# A nanobody on a DUF551 domain: reading the interface one trial at a time

Let's start with the surface the binder covers. The target is a DUF551 domain-containing protein from Micromonospora. One face of it offers a helix with a histidine, an isoleucine and a tryptophan, a pair of arginines, a pair of aspartates, and a glycine-rich loop with a phenylalanine in it. The binder is a nanobody. Every structure and every outcome here is computed by a model that judges predicted interfaces; nothing has been measured.

Target sequence: MSAVELDLDAISSDLDEVRANVAHAEAQHNPHALTALHAADALIAEVRRLRAELDDARPKILTTEPGPEVTAVWDCDGDKWTRHPEGWQRGPFGRLYPWGHVLIWAPITAAPRPTAAGR

Starting binder sequence: EVQLVESGGGLVQAGGSLRLSCAASGFSLDTTDNYWYRQAPGKEREWVAAISSGGRTKYADSVKGRFTISRDNSKNTVYLQMNSLKPEDTAVYYCNVRYESWGVPAQEYWGQGTQVTVSS

Computed backbone of the complex, before any changes:
């Protein structure tokens, strides 16, 4: 089941219009309206913060060959490729291939990814 | 003896279609990764399309949406359907098969190639 993603920029813009429409007469004299607008702003900021935190937790997708400190990568099927001096090996018995061949099976990550098959 | 034989190349006008075949003998394709590569004159060989043993397909950006790789295990043959051909698709097309099995060293085979020429 996919969730509908909130468009925080559109919501924030709508709140700015509400604020503008109320500002001249009612918002200055209604503490609940100001409190509600401040709470909405705080909630939007928290959702943005949580979304950024979630994005930072994802394994980074590699497009260029990583430096020598990275000795293993994982392909789109969750198969592990191990670095050797002459190239990359898929599994324990595969041939050695250059990075360009590994990229055929992108996206490639430097950490194992959760897979639907692997749960 | 293991062999890969490509066929189906030829001359076609831009916008046209060709279907390349790569027939394997001496081994079964149903547990292999299969690839198409191409090499234009004066250029390095470049990857075009791949199909894994499990049937997942991958394509180079330059051919996505126009080319389709498939495998028919009953005929031991890999195909490349090429639609909406452009002059820049002109090249020799090579079939490549890679397979590995538990306890057996991985093997790789190449065909001799088939010429595709796309005229404007």
């Amino acid at each position: 089941m996919s969730a509908v993603e909130l468009d925080l920029d559109a919501i924030s813009s709508d709140l700015d219009e509400v604020r503008a429409n109320v500002a001249h007469a009612e918002a200055q004299h209604n503490p609940h309206a100001l409190t509600a607008l401040h709470a909405a702003d705080a909630l939007i900021a928290e959702v943005r913060r949580l979304r950024a935190e979630l994005d930072d937790a994802r394994p980074k997708i590699l497009t260029t060959e990583p430096g020598p400190e990275v000795t293993a990568v994982w392909d789109c099927d969750g198969d592990k490729w191990t670095r050797h001096p002459e190239g990359w090996q898929r599994g324990p018995f595969g041939r050695l291939y250059p990075w360009g061949h590994v990229l055929i099976w992108a996206p490639i990550t430097a950490a194992p990814r959760p897979t639907a098959a692997g749960r | 003896e293991v062999q890969l034989v490509e066929s189906g190349g030829g001359l076609v006008q831009a916008g046209g279609s060709l279907r390349l075949s790569c027939a394997a003998s001496g081994f079964s394709l149903d547990t292999t990764d299969n690839y198409w590569y191409r090499q234009a004159p004066g250029k390095e060989r470049e990857w075009v399309a791949a199909i894994s043993s499990g049937g997942r397909t991958k394509y180079a950006d330059s051919v996505k949406g126009r080319f389709t790789i498939s495998r028919d295990n009953s005929k031991n043959t890999v195909y490349l359907q090429m639609n909406s051909l452009k002059p820049e698709d002109t090249a020799v097309y090579y079939c490549n098969v890679r397979y590995e099995s538990w306890g057996v060293p991985a093997q790789e085979y190449w065909g001799q190639g088939t010429q595709v020429t796309v005229s404007s």

Numbering simply runs along each chain as shown, so it is not a standard antibody scheme.

At the start, the binder's Y35 (CDR1) packs on the target's H101, I104 and W105. D33, also in CDR1, and E100 in CDR3 form salt bridges with the target's R90. In CDR2, R56 pairs with the target's D77, while K58 packs on W105. In CDR3, R98 touches the target's Y97 and H101, and E108 packs on its R95. This design is our first running best.

## Trial 1: K58I/A106M

K58, in CDR2, packs on the target's W105 and hydrogen-bonds to the backbone of the target's A106. The binder's own A106, in CDR3, packs on the target's G94 and R95. The mutations are K58I and A106M.

The interaction made by the K58I/A106M variant is predicted to lose strength against the running best, which stays as it was. Neither new side chain can be placed with confidence. Isoleucine cannot make lysine's hydrogen bond, which may be part of the cost, but the two mutations cannot be separated.

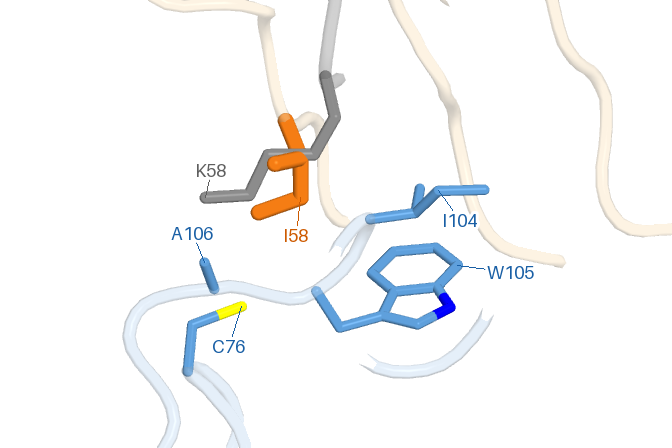
K58I in close-up, old side chain gray, new one orange, and the target's C76, I104, W105 and A106 blue. The close-ups each come from a single predicted structure, whose polar contacts are dashed; the text counts only contacts that most of the models share.

## Trial 2: R98D

R98 sits in CDR3, packing on the target's Y97 and H101 and hydrogen-bonding to H101. The single mutation R98D reverses its charge.

Provided R98D is present, the binder's hold on the target is predicted to tighten. The mutation is carried forward. D98 now packs on and hydrogen-bonds to the target's Y97, and the binder's Y35 gains a hydrogen bond to H101. The likely reason is charge: this side of the target carries arginines, which suit an acid better than another arginine.

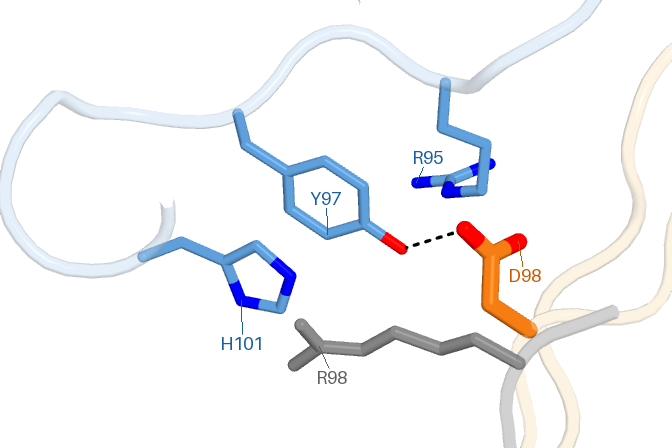
R98D in close-up, with the target's R95, Y97 and H101.

## Trial 3: I51L/R56K

Both residues are in CDR2. I51 makes only marginal contact with the target's W105. R56 packs on the target's C76, D77 and W105 and forms a salt bridge with D77. The mutations are I51L and R56K.

One would expect the I51L/R56K variant, compared with the running best, to bind the target more weakly, so it is set aside. L51 is as marginal as I51 was. K56 keeps the salt bridge but no longer packs on W105. Lysine lacks arginine's broad, flat end group, which may explain that lost contact, though the trial does not isolate it.

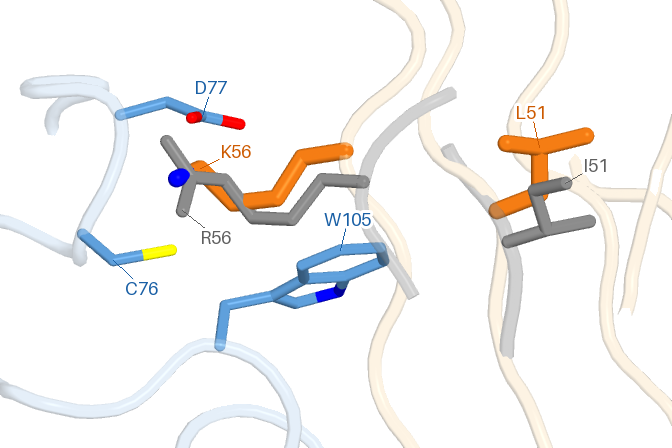
R56K and I51L in close-up, with the target's C76, D77 and W105.

## Trial 4: G54K/R56T/W102Y/G103P

Four mutations arrive together. In CDR2, G54 has no steady contact and R56 holds the target's D77. In CDR3, W102 packs on the target's F93, and G103 touches nothing steadily. They become K54, T56, Y102 and P103.

With G54K/R56T/W102Y/G103P, the binder likely ranks above the running best, and all four mutations are carried forward. K54 forms a salt bridge with the target's D79, packs on D77 and hydrogen-bonds to D77's backbone. T56 hydrogen-bonds to D77 and packs on W105, and S52 also gains a hydrogen bond to D77. Y102 still packs on F93, while P103 has no steady contact. Perhaps the positive charge is better used at 54, where it meets both aspartates, but no single mutation can claim the gain.

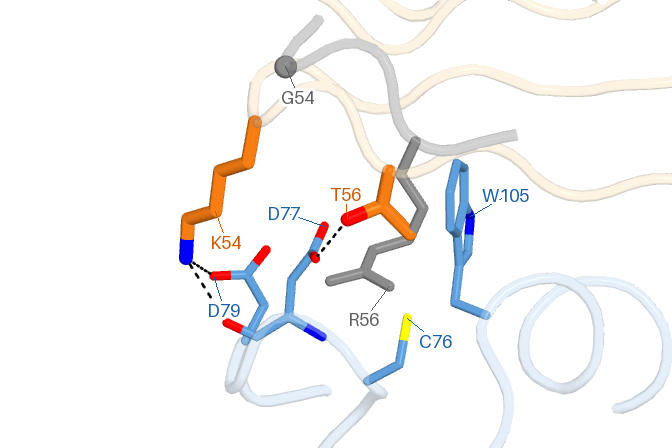
R56T and G54K in close-up, with the target's C76, D77, D79 and W105.

## Trial 5: T56Y

Now T56 is changed alone. It hydrogen-bonds to the target's D77 and packs on W105. The mutation is T56Y.

If the binder takes on T56Y, its engagement with the target will likely be badly impaired, and the running best stands. Y56 only packs on D77; the hydrogen bond and the W105 contact are gone. Elsewhere, D98 stops packing on the target's R95. A plausible reading is size: tyrosine may be too bulky for a spot that threonine fills neatly.

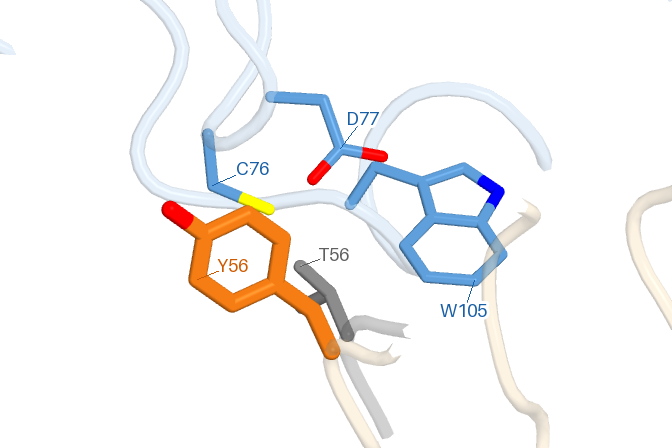
T56Y in close-up, with the target's C76, D77 and W105.

## Trial 6: Y35L/A50K/T56R/E108D

Y35 packs on the target's H101, I104 and W105 and hydrogen-bonds to H101 and W105. A50 packs on W105, T56 holds D77 and W105, and E108 forms a salt bridge with R95. The mutations are Y35L, A50K, T56R and E108D.

After Y35L/A50K/T56R/E108D, the binder is predicted to hold on to the target far more loosely than the running best does. Nothing is carried forward. L35 keeps only I104. K50 packs on I104 and W105, R56 pairs with D77, and D108 retains the salt bridge with R95. Meanwhile K54 loses D79, and K58 loses both W105 and the backbone of the target's A106. Leucine has neither tyrosine's ring nor its hydroxyl, a likely part of the damage, but four changes are mixed here.

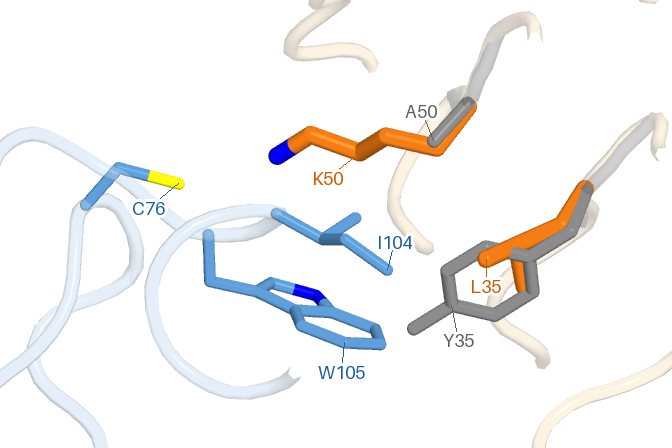
Y35L and A50K in close-up, the old binder laid onto the new pose, with the target's C76, I104 and W105.

## Trial 7: T56R/Y102I

T56 touches the target's D77 and W105; Y102 packs on F93. The mutations are T56R and Y102I.

The interaction made by the T56R/Y102I variant is predicted to lose strength against the running best, which is unchanged. R56 gains a salt bridge with D77 and packs on C76, yet S52 and K54 both lose their hydrogen bonds to D77. I102 has no steady contact. The arginine's gain at D77 probably fails to repay what its neighbors give up, though the share owed to Y102I is unknown.

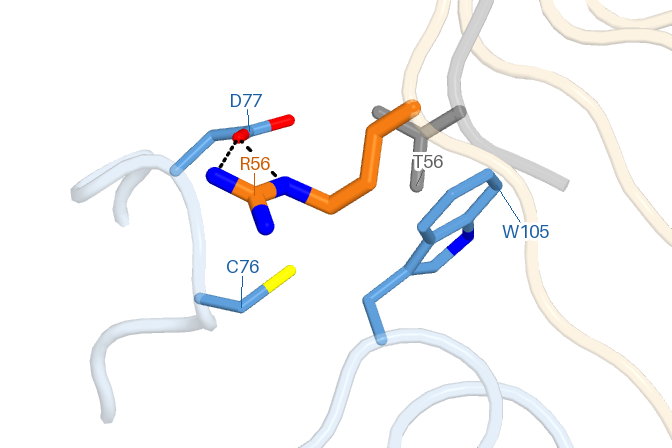
T56R in close-up, with the target's C76, D77 and W105.

## Trial 8: D33P/K54R/T56R/Y102A

D33 forms a salt bridge with the target's R90, K54 pairs with D79, T56 holds D77 and W105, and Y102 packs on F93. The mutations are D33P, K54R, T56R and Y102A.

Provided D33P/K54R/T56R/Y102A is present, the binder's hold on the target is predicted to stay about the same. The running best keeps its place. P33 packs on R90 and W105, R54 packs on D77 without reaching D79, R56 pairs with D77, and A102 still touches F93. Gains and losses may simply cancel.

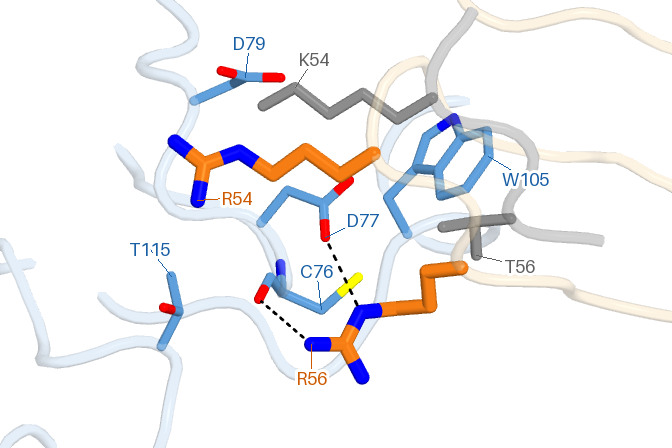
T56R and K54R in close-up, with the target's C76, D77, D79, W105 and T115.

## Trial 9: A50V/I51N/S52A/K54Q

This trial stays within CDR2. A50 packs on the target's W105, I51 grazes it, S52 packs on it and hydrogen-bonds to D77, and K54 holds D77 and D79. The mutations are A50V, I51N, S52A and K54Q.

One would expect the A50V/I51N/S52A/K54Q variant, compared with the running best, to bind the target much more weakly, and it is dropped. V50 packs on I104 and W105, and A52 keeps W105, but N51 and Q54 have no steady contact. K58 loses its packing on I104 and W105. The probable trouble is that two aspartates on the target are left without a positively charged partner.

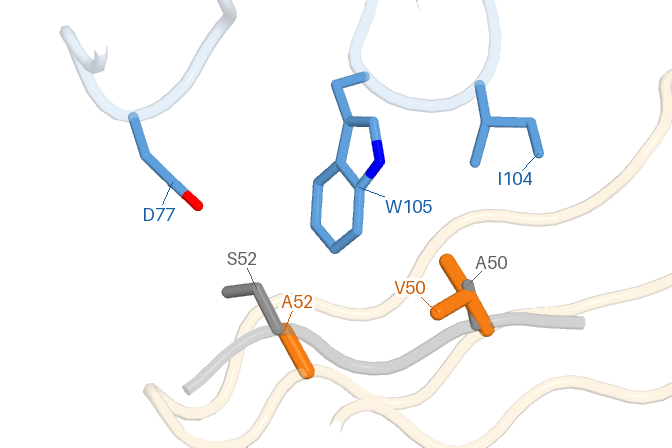
A50V and S52A in close-up, with the target's D77, I104 and W105.

## Trial 10: D33P/K54G/T56R/Y102P

Four positions we know: D33 on the target's R90, K54 on D77 and D79, T56 on D77 and W105, Y102 on F93. The mutations are D33P, K54G, T56R and Y102P.

With D33P/K54G/T56R/Y102P, the binder likely ranks alongside the running best, which is retained. P33 packs on R90 and W105, and P102 on F93. G54 touches nothing steadily, and S52 loses its hydrogen bond to D77. R56, however, forms a salt bridge with D77, so a positive charge still faces the acidic patch, which may be why the loss of K54 is tolerated.

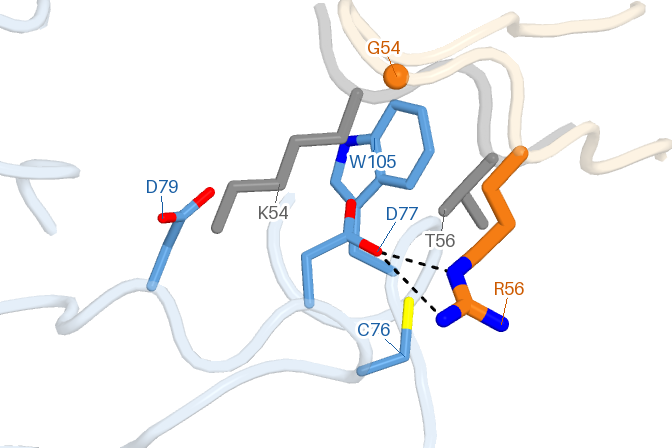
T56R and K54G in close-up, with the target's C76, D77, D79 and W105.

## Trial 11: E100Q/Y102F

Both residues are in CDR3, and in the running best both pack on the target's F93. The mutations are E100Q and Y102F.

If the binder takes on E100Q/Y102F, its engagement with the target will likely be preserved; the running best carries on unchanged. Q100 only grazes G94, and D98 no longer packs on R95, but F102 still packs on F93. Tyrosine's hydroxyl probably matters little at 102, since the ring keeps the contact without it.

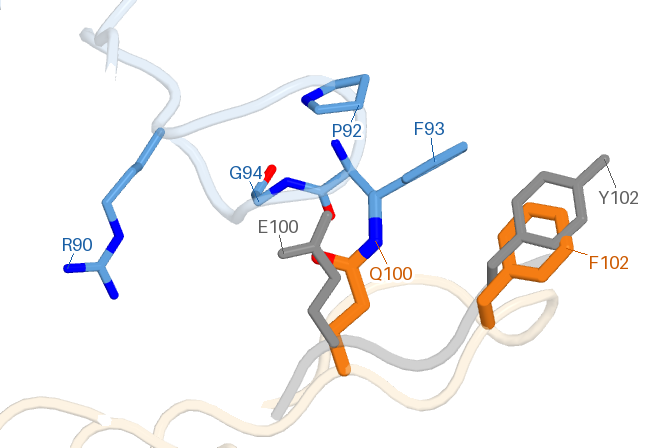
E100Q and Y102F in close-up, with the target's R90, P92, F93 and G94.

## Trial 12: Y35E/S52G

Y35 packs on the target's H101, I104 and W105, with hydrogen bonds to H101 and W105. S52 hydrogen-bonds to D77 and packs on W105. The mutations are Y35E and S52G.

After Y35E/S52G, the binder is predicted to hold on to the target more loosely than the running best does, so neither mutation is kept. E35 retains only the hydrogen bond to H101, G52 just brushes W105, and D98 stops packing on Y97. Glutamate has no aromatic ring to offer W105, and glycine has no side chain to reach D77; the two costs come as one.

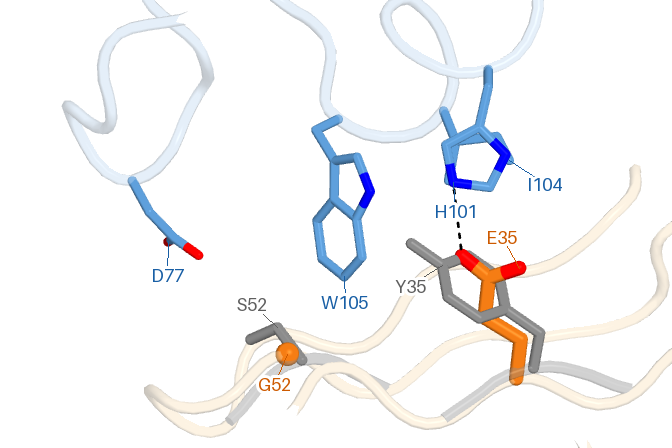
Y35E and S52G in close-up, with the target's D77, H101, I104 and W105.

## Trial 13: S52N/K54Y/T56V/D98L

S52 and T56 each touch the target's D77 and W105, K54 holds D77 and D79, and D98 packs on R95 and Y97 with a hydrogen bond to Y97. The mutations are S52N, K54Y, T56V and D98L.

The interaction made by the S52N/K54Y/T56V/D98L variant is predicted to lose a great deal of strength against the running best, which remains in place. N52 keeps both of its contacts. Y54 packs on D77 but loses D79, V56 makes only fleeting contact, and L98 keeps Y97 alone. The set removes charge at both 54 and 98, a likely mismatch with a charged surface.

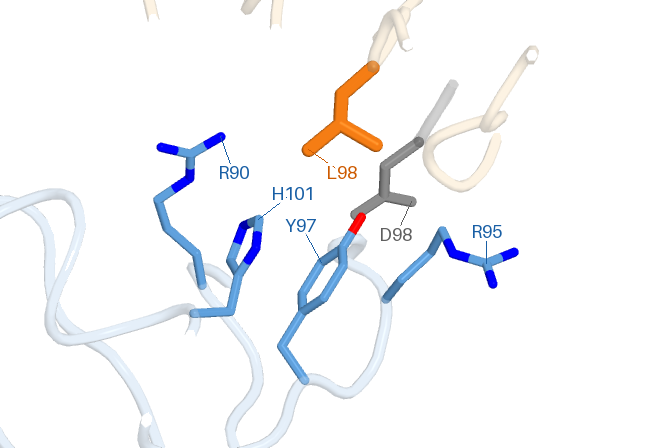
D98L in close-up, with the target's R90, R95, Y97 and H101.

## Trial 14: D98F/E108S

D98 packs on the target's R95 and Y97 and hydrogen-bonds to Y97. E108 forms a salt bridge with R95. The mutations are D98F and E108S.

Provided D98F/E108S is present, the binder's hold on the target is predicted to loosen, and the running best stays. F98 actually packs on more residues: G94, R95 and Y97. S108 scarcely meets R95. Extra packing apparently does not make up for two acids lost near an arginine.

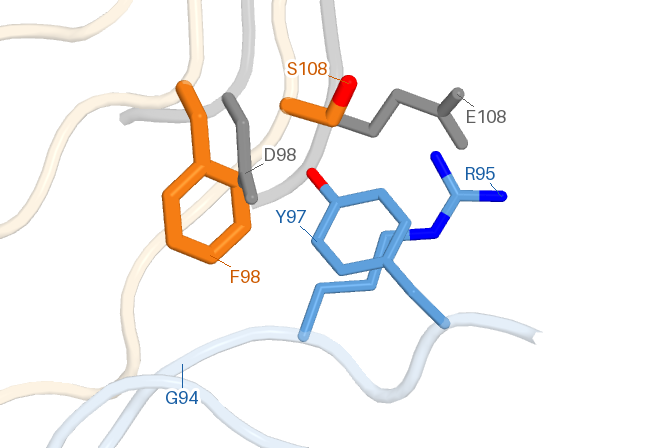
D98F and E108S in close-up, with the target's G94, R95 and Y97.

## Trial 15: D33E/Y99S

D33 forms a salt bridge with the target's R90; Y99, in CDR3, has no steady contact. The mutations are D33E and Y99S.

One would expect the D33E/Y99S variant, compared with the running best, to bind the target more tightly. Both mutations are carried forward. E33 keeps the salt bridge and also packs on R90. S99 forms a backbone-to-backbone hydrogen bond with G94, and D98 gains one to the backbone of R95. There are costs: E100 now lies near the like-charged D79, and contacts with F93 are lost. Glutamate's extra length may help it cover R90, but the pair is untested apart.

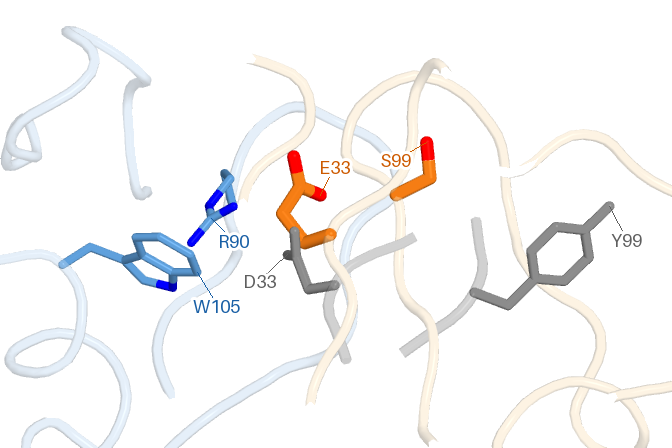
D33E and Y99S in close-up, with the target's R90 and W105.

## Trial 16: E33P/P103E

E33 packs on and pairs with the target's R90. P103 now packs on F93. The mutations are E33P and P103E.

With E33P/P103E, the binder likely ranks below the running best, so E33 and P103 remain. P33 packs on R90 and W105, and E103 has no steady contact. E100 picks up a salt bridge with R90 and moves out of D79's reach, but S99 loses its backbone bond with G94. Swapping proline for a charged residue beside F93 probably forfeits a greasy contact; the share due to E33P is unclear.

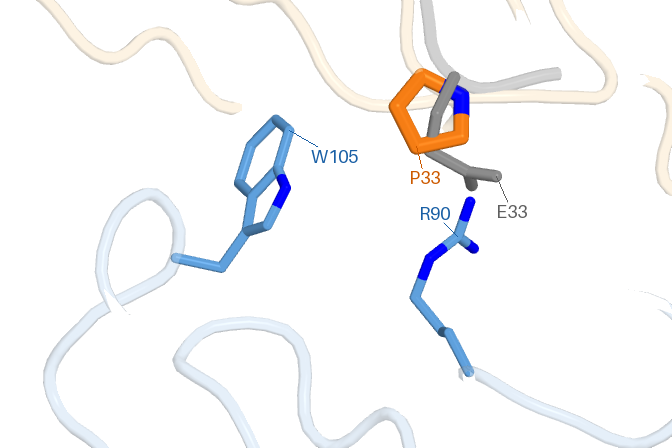
E33P in close-up, with the target's R90 and W105.

## Trial 17: D98S/S99D/Y102W/Y109K

D98 packs on the target's G94, R95 and Y97, with hydrogen bonds to Y97 and the backbone of R95. S99 bonds to G94 through its backbone, Y102 grazes F93, and Y109 packs on R95. The mutations are D98S, S99D, Y102W and Y109K.

If the binder takes on D98S/S99D/Y102W/Y109K, its engagement with the target will likely be impaired, and the running best holds its position. S98 keeps only the hydrogen bond to Y97. D99 and K109 have no steady contact, and W102 is as marginal as Y102. E100 does gain a salt bridge with R90. Losing the acid at 98, beside R95, is a likely contributor among four changes.

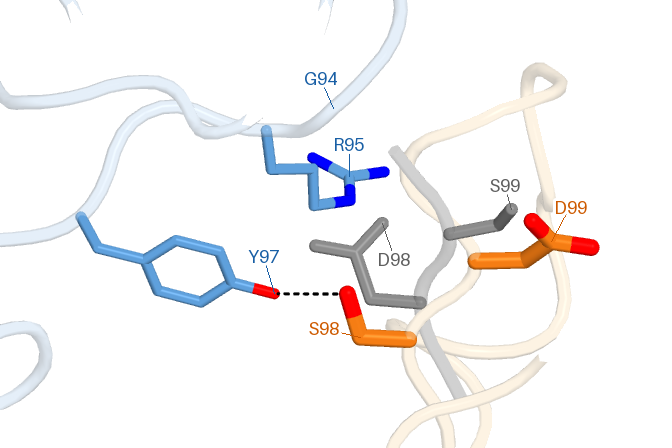
D98S and S99D in close-up, with the target's G94, R95 and Y97.

## Trial 18: Y35R

Y35 packs on the target's H101 and W105 and hydrogen-bonds to both. The mutation, on its own, is Y35R.

After Y35R, the binder is predicted to hold on to the target more loosely than the running best does, and Y35 is retained. R35 packs on H101 and hydrogen-bonds to Y97. E33 takes over the contacts with W105, but D98 and S99 lose backbone bonds to R95 and G94. Arginine has no aromatic ring to replace tyrosine's, which is probably part of the loss.

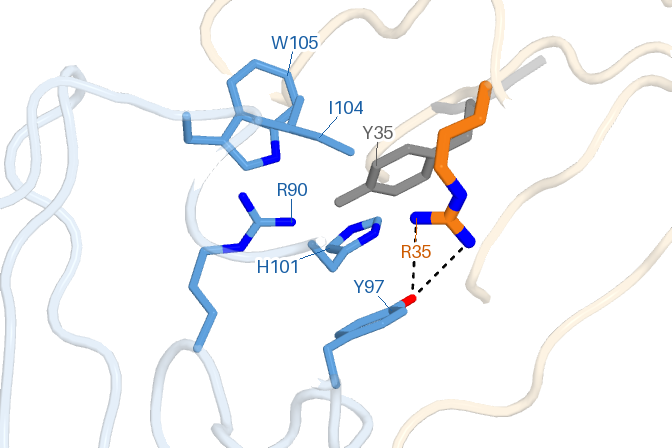
Y35R in close-up, with the target's R90, Y97, H101, I104 and W105.

## The best design, and what this target wants

The overall best is the design reached in trial 15. It carries D33E, G54K, R56T, R98D, Y99S, W102Y and G103P, and is predicted to bind far better than the start, with moderate confidence in its modelled interface.

Final binder sequence: EVQLVESGGGLVQAGGSLRLSCAASGFSLDTTENYWYRQAPGKEREWVAAISSKGTTKYADSVKGRFTISRDNSKNTVYLQMNSLKPEDTAVYYCNVDSESYPVPAQEYWGQGTQVTVSS

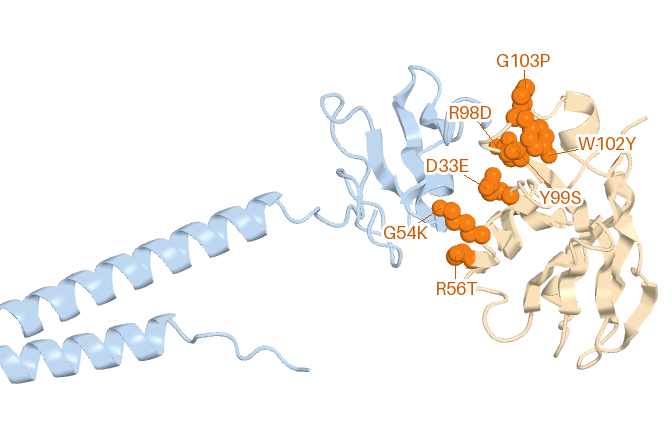
The whole final complex, target pale blue and binder pale orange, with the side chains that differ from the start as orange spheres.

So what do the predictions favor? At 35, keep tyrosine, for the target's H101 and W105. Arginine alone weakens the predicted binding, and leucine and glutamate appear only in weaker combinations.

At 98, use an acid. Aspartate helps on its own, while leucine, phenylalanine and serine all sit in losing sets. Glutamate at 108 fits the same picture near R95, though less surely.

Facing D77 and D79, keep a positive charge at 54 or 56. The two sets with neither are both far weaker. Lysine at 54 with threonine at 56 is the favored arrangement; arginine at 56 is at best level, in company. Avoid tyrosine at 56, which does great harm alone.

Around W105, the best design keeps small residues at 50 and 52 and lysine at 58. Their replacements all fall in weaker sets, so these are cautious lessons. At 33, an acid suits R90, with glutamate in the best design; proline gives mixed results.

Position 102 looks forgiving, since phenylalanine, alanine and proline all occur in sets that hold level. Above all, match charge to charge here, and do not assume that more packing means predicted tighter binding.